Fitting a minibinder to acyl carrier protein

The starting design is a 71-residue minibinder that lays two helices against acyl carrier protein from Sphingomonadales. All structures and binding effects described here are computed predictions, with no laboratory measurement behind them.

Target sequence: MQPEAAKALIADHLAVGLDAVRDDACFASDLGADSLDMIELAMRFEEELDIAIDDNETEACETVRDALDLLTSKIVERKAA

Starting binder: SRREEEERRANEELRRRLLRWERLLMGAYRDKIERIAAAGGPGAPAQVAALRRGAEESKVWFKEKLSAIPQ

The two are predicted to dock like this:
Amino acid sequence: MQPEAAKALIADHLAVGLDAVRDDACFASDLGADSLDMIELAMRFEEELDIAIDDNETEACETVRDALDLLTSKIVERKAA
Amino acid sequence: SRREEEERRANEELRRRLLRWERLLMGAYRDKIERIAAAGGPGAPAQVAALRRGAEESKVWFKEKLSAIPQ
Repeated sequence: MQPEAAKALIADHLAVGLDAVRDDACFASDLGADSLDMIELAMRFEEELDIAIDDNETEACETVRDALDLLTSKIVERKAA
Repeated sequence: SRREEEERRANEELRRRLLRWERLLMGAYRDKIERIAAAGGPGAPAQVAALRRGAEESKVWFKEKLSAIPQ
């Protein structure tokens, strides 16, 4: 998934403008996401990308950049498998 | 066959992941409901009711997803 597509999914799920979904944006403080939102978002990415995301990995994502890095690593892992 | 064993293993993994997500999501719903109810405020009853409906809808979603996994 391209980073722009991942940001669009984040923006859609959190009901924020795409321009608010900057790499350095904090999910909680900048985008208003709570733990329920983050769990739902992880599930949505698992389904869209056919990847497996652990709950510990979800908890480690503080910023949009953290999420993009995680998704990239999971896509690489899936392809290598 | 090797193909059948690979499919069984994939199905078991999917079931395990769905059950884990269901547990996490229901926990998050429970925690949020408790926090809102404890804090009170004029909107709390409506917020709690909406969260309870969301949790119930999610339980139905998980039940349907789990039942669709081949055994």

The binder's first helix supplies most of the interface. Its W21, L25, A28 and Y29 cover a hydrophobic patch that includes target L36, I39 and M43, while W61 and F62 reach M43 from the second helix. Around the edge, binder R17, K32 and K65 form salt bridges with target E46, D34 and E47, respectively. Each candidate makes substitutions in the best binder so far, called the reference, and is compared with it.

What does R17N/K65R do to the salt bridges with target E46 and E47? Predicted binding is far weaker. R65 keeps its bridge, but N17 offers E46 only a hydrogen bond and loses the contact with target A52. Giving up arginine's charge and reach is the likely cost.

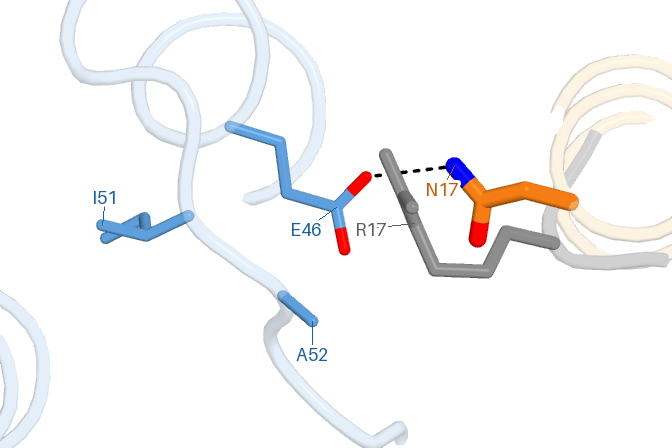
R17N beside target E46 and A52, with the old side chain gray, the new one orange and target residues blue. Each close-up shows one of several predicted models, with close polar atoms joined by dashes; the discussion ignores those that don't recur across predictions.

How does L25I/A28M/L51F fare? All three original residues meet target L36, L51 only faintly, and L25 also touches target I39, E40 and M43. This candidate has much weaker predicted binding and no reliable placement. Larger or differently branched side chains may crowd the patch.

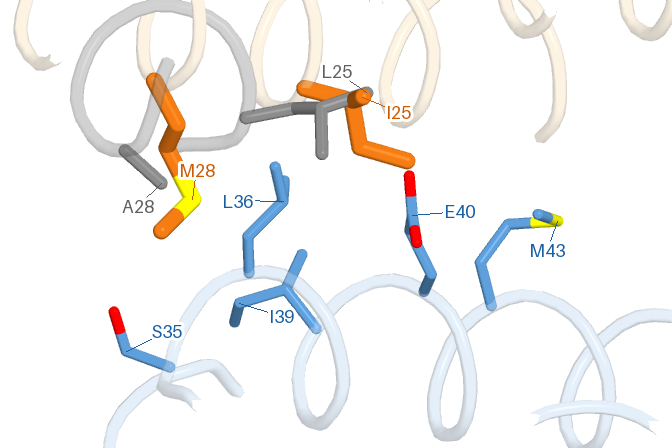
L25I/A28M near target L36, I39, E40 and M43.

What about R20H/L24I/Y29S, where R20 hydrogen-bonds to the target's I53 backbone, L24 rests on target D55 and Y29 covers target L36? Predicted binding is again far weaker. The pose is too uncertain to read, though serine is probably too small to replace the tyrosine ring.

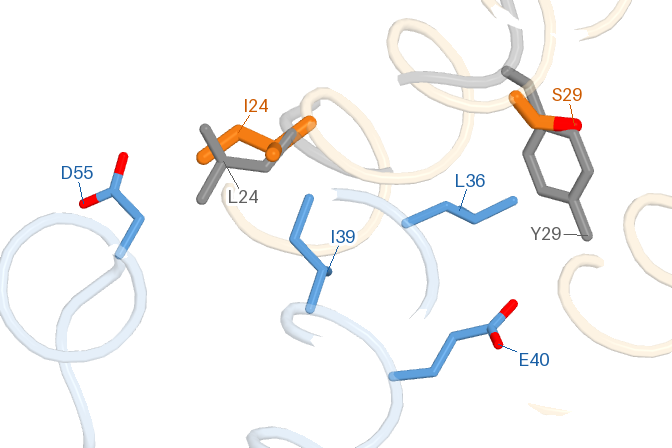
L24I/Y29S near target L36, E40 and D55.

What happens when R20W/L24F/L25N changes the contacts with the target's I53 backbone, D55 and hydrophobic patch? The result is much weaker predicted binding, without a dependable pose. Polar asparagine seems poorly suited to the patch, but the two bulky aromatics could contribute.

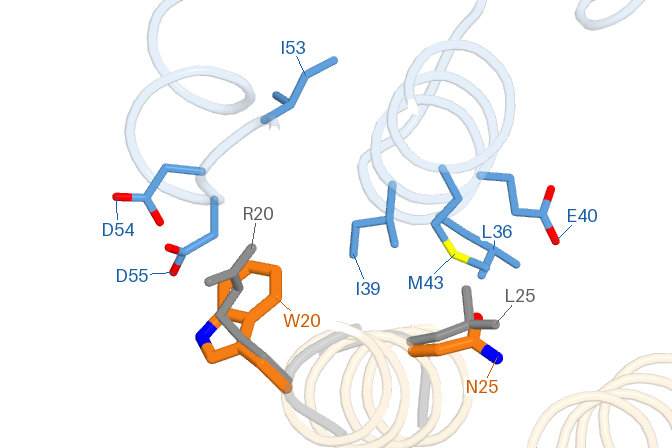
R20W/L25N laid onto the reference pose, near target I39, M43, I53 and D55.

How does R17L/W61R play out, given that R17 pairs with target E46 and W61 lies against target M43? Binding is predicted to be weaker. Neither new residue holds a steady contact, suggesting that leucine is mismatched to the acidic edge and arginine to the greasy methionine.

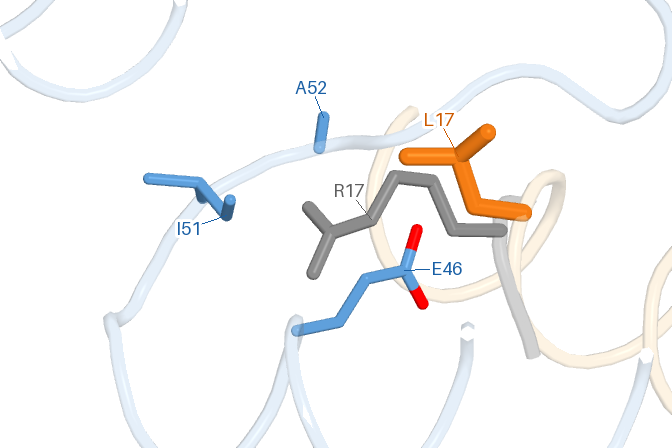
R17L beside target E46, I51 and A52.

What comes of R20L/L25E/L51W, which replaces the partner of the target's I53 backbone, a central patch contact and a residue grazing target L36? Predicted binding is weaker, and the binder sits differently. L20 now meets target L49, E25 lies against target P3, E4 and A5 with backbone hydrogen bonds to the latter two, and W51 touches E4. The cost of burying a glutamate may disfavor the original site.

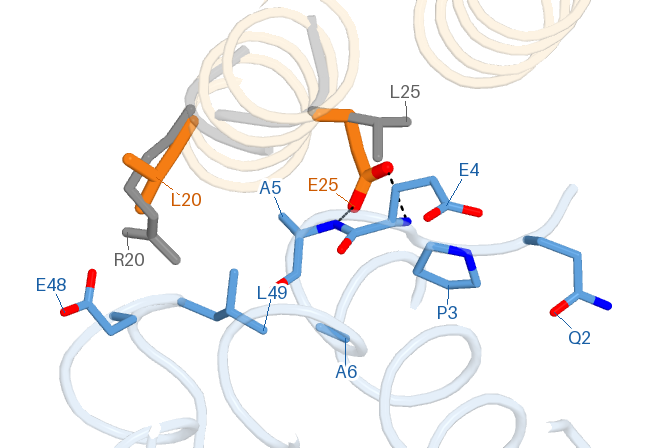
R20L/L25E near target P3, E4, A5 and L49, with the old binder laid onto the new pose.

What if L25R/W61F changes two residues that share target M43? The candidate comes out weaker in predicted binding. F61 still touches M43, while R25 gains a salt bridge with target E40 but loses target L36 and M43. The new charge pair apparently does not repay the lost packing.

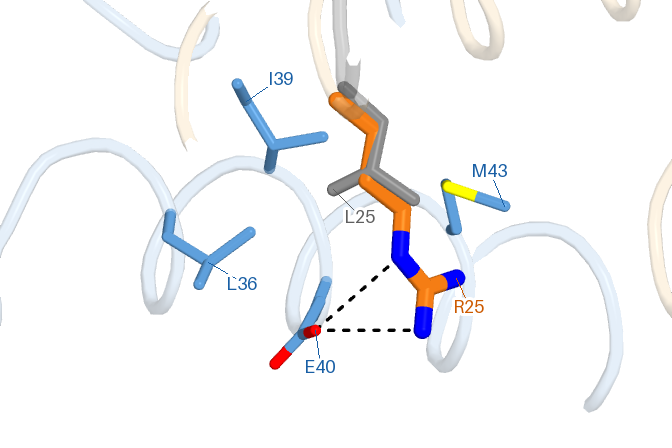
L25R among target L36, I39, E40 and M43.

Where does L14E/A46R/W61Y lead, when only W61 of the three has a steady contact, with target M43? Predicted binding is stronger, and this candidate becomes the reference. Y61 keeps M43 and adds packing and a hydrogen bond with target E47, while E14 and R46 make no steady contact. Elsewhere, binder W21 leaves M43 and bonds to the target's I53 backbone, and L25 loses target L36 and E40. Tyrosine plausibly suits this boundary between greasy and acidic surface, although its effect is not isolated.

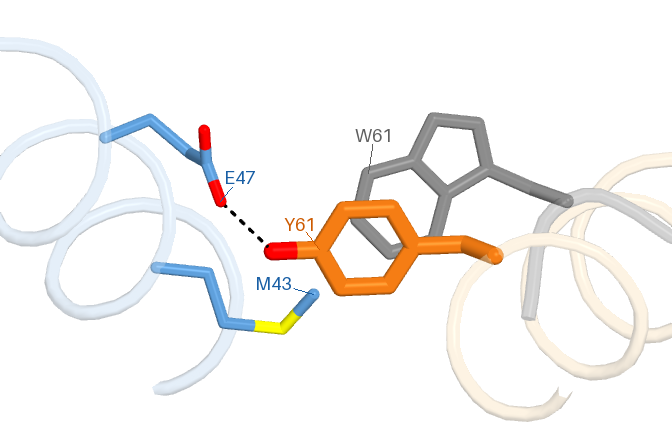
W61Y beside target M43 and E47.

What follows from R17M/A28M/Y29D? In the new reference, R17 pairs with target E46, A28 and Y29 touch target L36, and Y29 hydrogen-bonds to target E40. Predicted binding turns far weaker, with no trustworthy pose. Removing a positive charge and adding a negative one probably works against such an acidic surface.

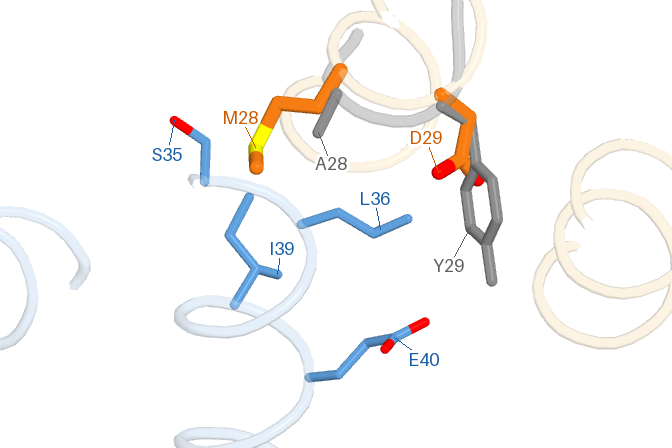
A28M/Y29D laid onto the reference pose, near target L36, I39 and E40.

How about W21L/F62L? W21 spreads over target I39, A42, I53, D54 and D55, and F62 touches target M43. The pair gives stronger predicted binding, so both substitutions are carried forward. Each leucine rests against M43, and the tryptophan's broad contacts and backbone hydrogen bond are gone. Smaller aliphatic side chains may let the helices settle more comfortably around the methionine.

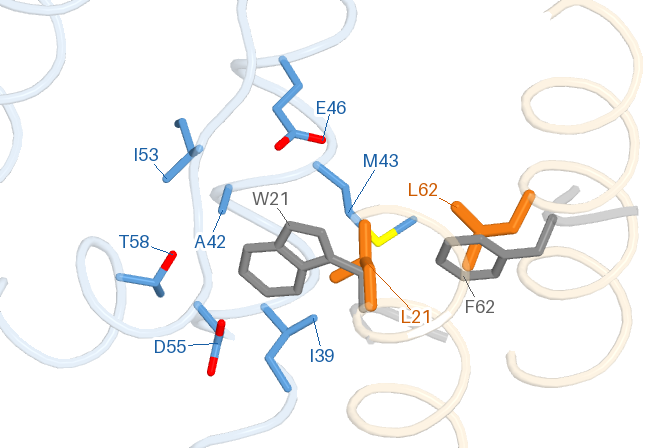
W21L/F62L near target I39, A42, M43 and I53.

What does R20M/L24A/S58N change, with R20 salt-bridged to target D55, L24 leaning on the same residue and S58 lacking a steady partner? It makes predicted binding weaker. M20 and A24 only graze the target, while N58 gains a hydrogen bond to target E40. The loosened hold on D55 likely outweighs that gain.

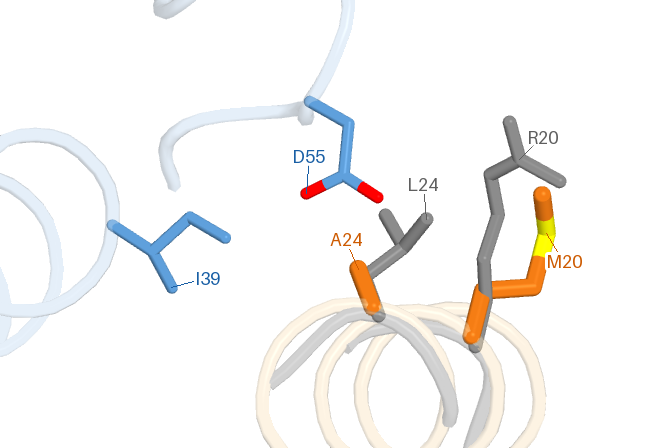
R20M/L24A near target I39 and D55.

How does the target respond to L24M/L25F, which replaces the leucine on its D55 and the one on its I39 and M43? Predicted binding is much weaker, and the binder cannot be placed with confidence. Both replacements are hydrophobic, so size and shape probably matter here too.

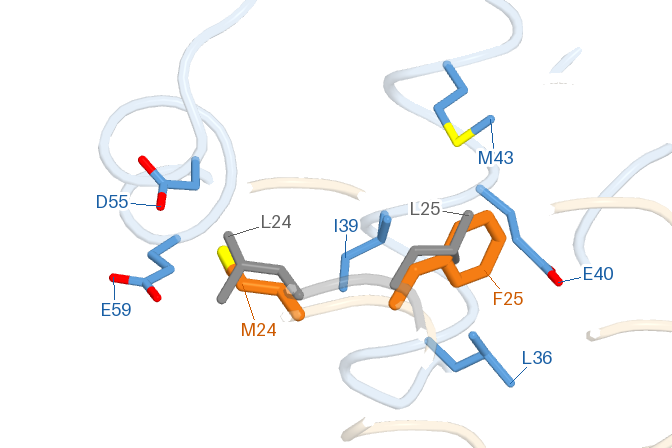
L24M/L25F near target I39, M43 and D55.

What happens with E56A/S58G, at two second-helix positions with no steady target contact? Binding is predicted to be stronger, making this the new reference. Neither new residue engages the target, but binder R20 gains a salt bridge with target D54 while losing its packing against D55. The effect may be indirect, since the substituted residues' own contacts do not explain it.

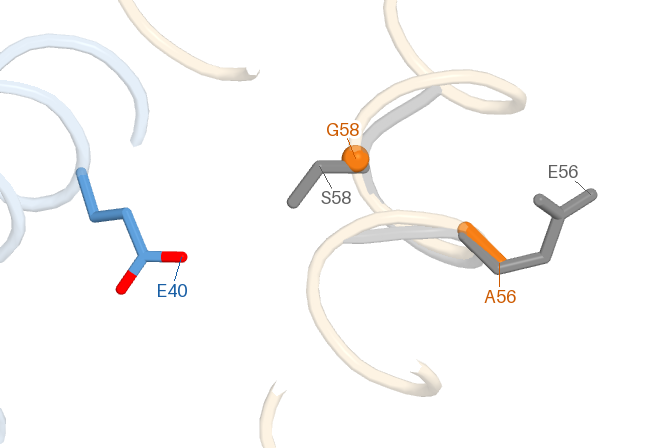
E56A/S58G shown with target E40.

What about L25Q/A28L, where L25 covers target I39 and M43 and A28 meets target L36? Far weaker predicted binding follows, with no reliable pose. Glutamine brings a polar amide to the hydrophobic patch, and leucine may overfill the space that alanine occupies.

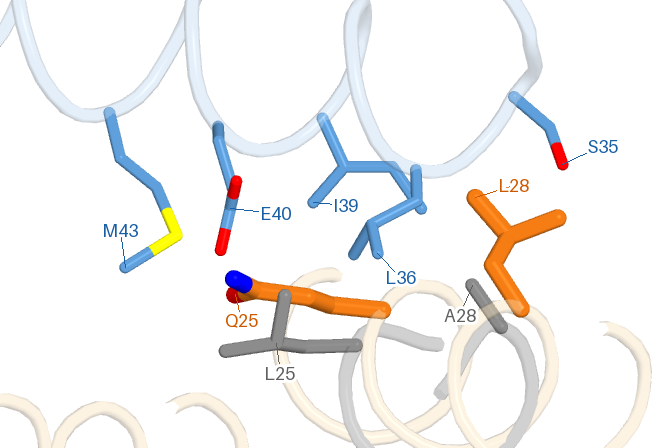
L25Q/A28L laid onto the reference pose, near target L36, I39 and M43.

And L25Q/A28M/K32Y, which alters those same patch contacts along with the lysine paired to target D34? Here too predicted binding is far weaker and the placement uncertain. Tyrosine cannot supply the salt bridge, though the changes on the patch could be enough on their own.

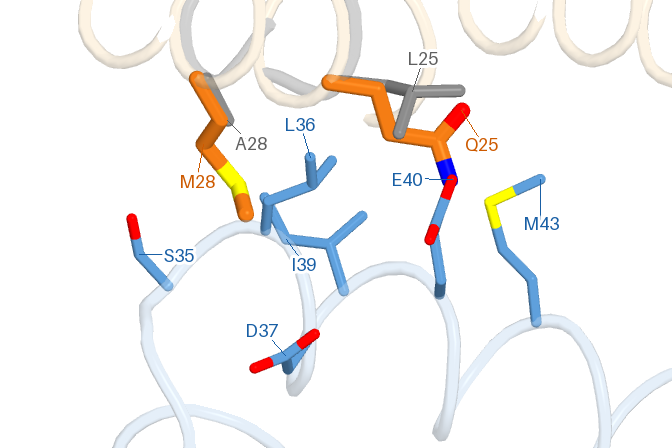
L25Q/A28M laid onto the reference pose, near target L36, D37, I39 and M43.

How does Y29N/K65R fare, when Y29 touches target L36 and hydrogen-bonds to target E40, and K65 now only brushes target E47? Predicted binding becomes much weaker, with no dependable pose. Arginine preserves the charge, so losing the tyrosine seems the likelier cause, but K65R has not been tested alone.

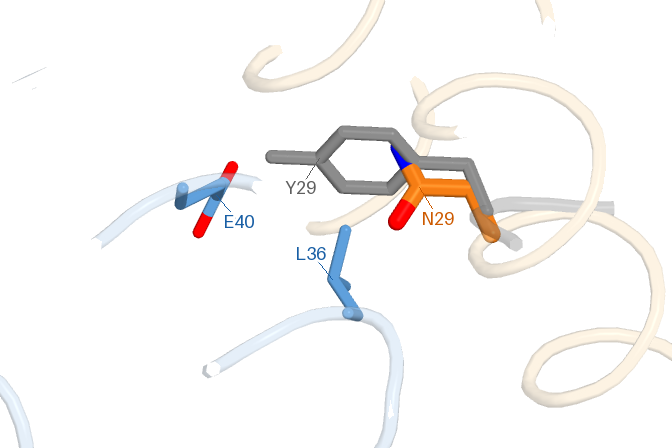
Y29N laid onto the reference pose, beside target L36 and E40.

What if L21W/Y61W/K63A restores both original tryptophans? L21 and Y61 touch target M43, Y61 also hydrogen-bonds to target E47, and K63 has no steady contact. The prediction is far weaker binding. W21 regains its broad contacts and bonds to target E46 and the I53 backbone, and binder K65 bridges to E47. However, position 21 leaves M43, and W61 keeps its packing without the hydrogen bond. A more extensive interface is apparently not always a better fit.

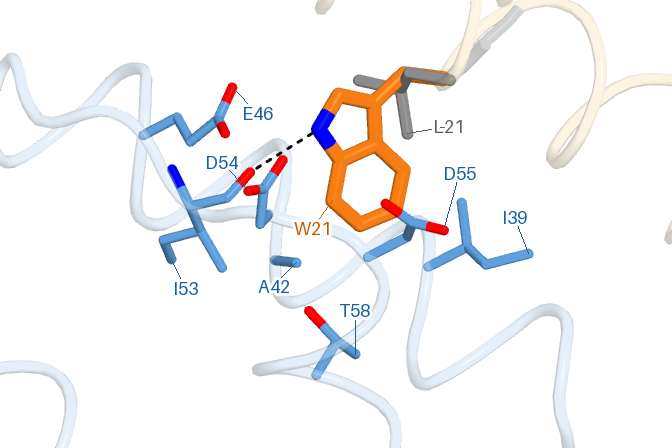
L21W near target I39, A42, E46, I53 and D55.

What does E14Q/L62F do, with E14 skimming target A52 and L62 against target M43? Predicted binding ends up weaker. Q14 has no steady contact, F62 still meets M43, and binder K65 gains a salt bridge with target E47. These contacts do not readily explain the decline, though leucine may fit beside the methionine better than a rigid ring.

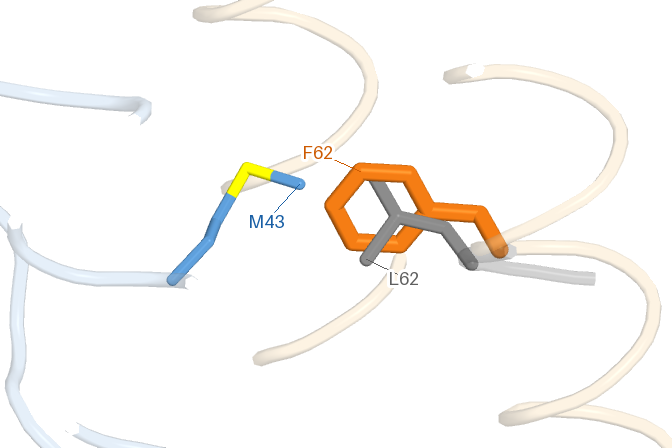
L62F beside target M43.

What comes of L25I/Y29N, replacing the leucine on target I39 and M43 and the tyrosine on target L36 and E40? Binding is predicted to be far weaker, and no convincing pose emerges. Isoleucine branches closer to the backbone and asparagine lacks tyrosine's reach, so either could spoil the fit.

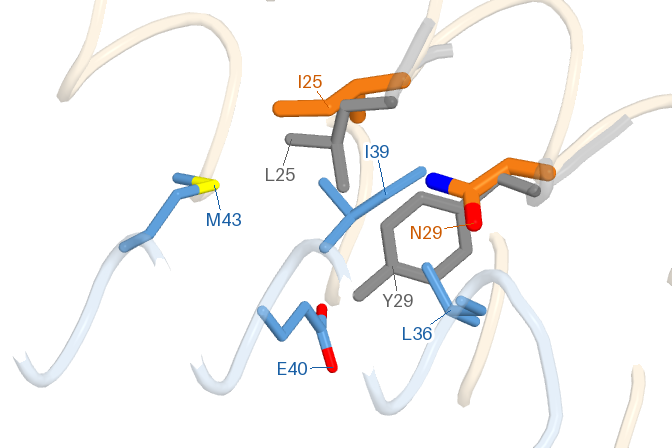
L25I/Y29N laid onto the reference pose, near target L36, I39, E40 and M43.

The best design overall carries L14E/W21L/A46R/E56A/S58G/W61Y/F62L. Its predicted binding is far stronger than the starting design's, and its interface is modelled with confidence.

Final binder: SRREEEERRANEEERRRLLRLERLLMGAYRDKIERIAAAGGPGAPRQVAALRRGAAEGKVYLKEKLSAIPQ

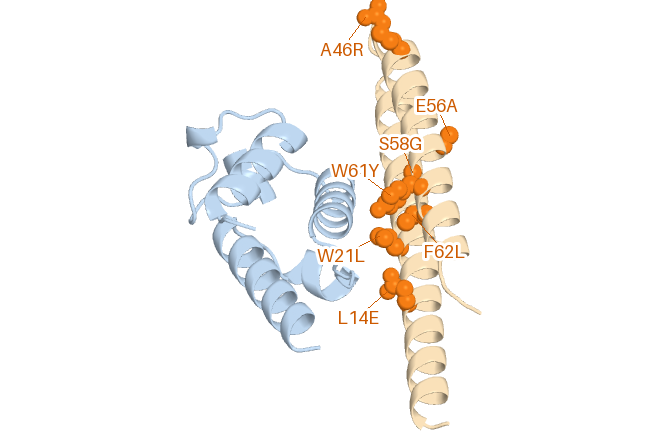
The final complex, with the target pale blue, the binder pale orange and side chains that differ from the start as orange spheres.

The predictions favor a compact hydrophobic center, with binder leucines at 21, 25 and 62 gathered around target M43 and L25 also reaching target I39. Beside them, a small A28 meets target L36 and L24 rests on target D55. Tyrosines at binder positions 29 and 61 suit the border, each packing on the patch while hydrogen-bonding to a target glutamate, E40 or E47. The acidic rim favors long, positive side chains: binder R17 for target E46, R20 for target D54 and D55, and K32 for target D34.

The predictions disfavor candidates that replace L25, enlarge A28, shrink Y29, remove those rim charges or return bulky aromatics to positions 21 and 62. Because the substitutions always come in groups, these preferences are inferred from patterns across candidates, and no single one is established alone.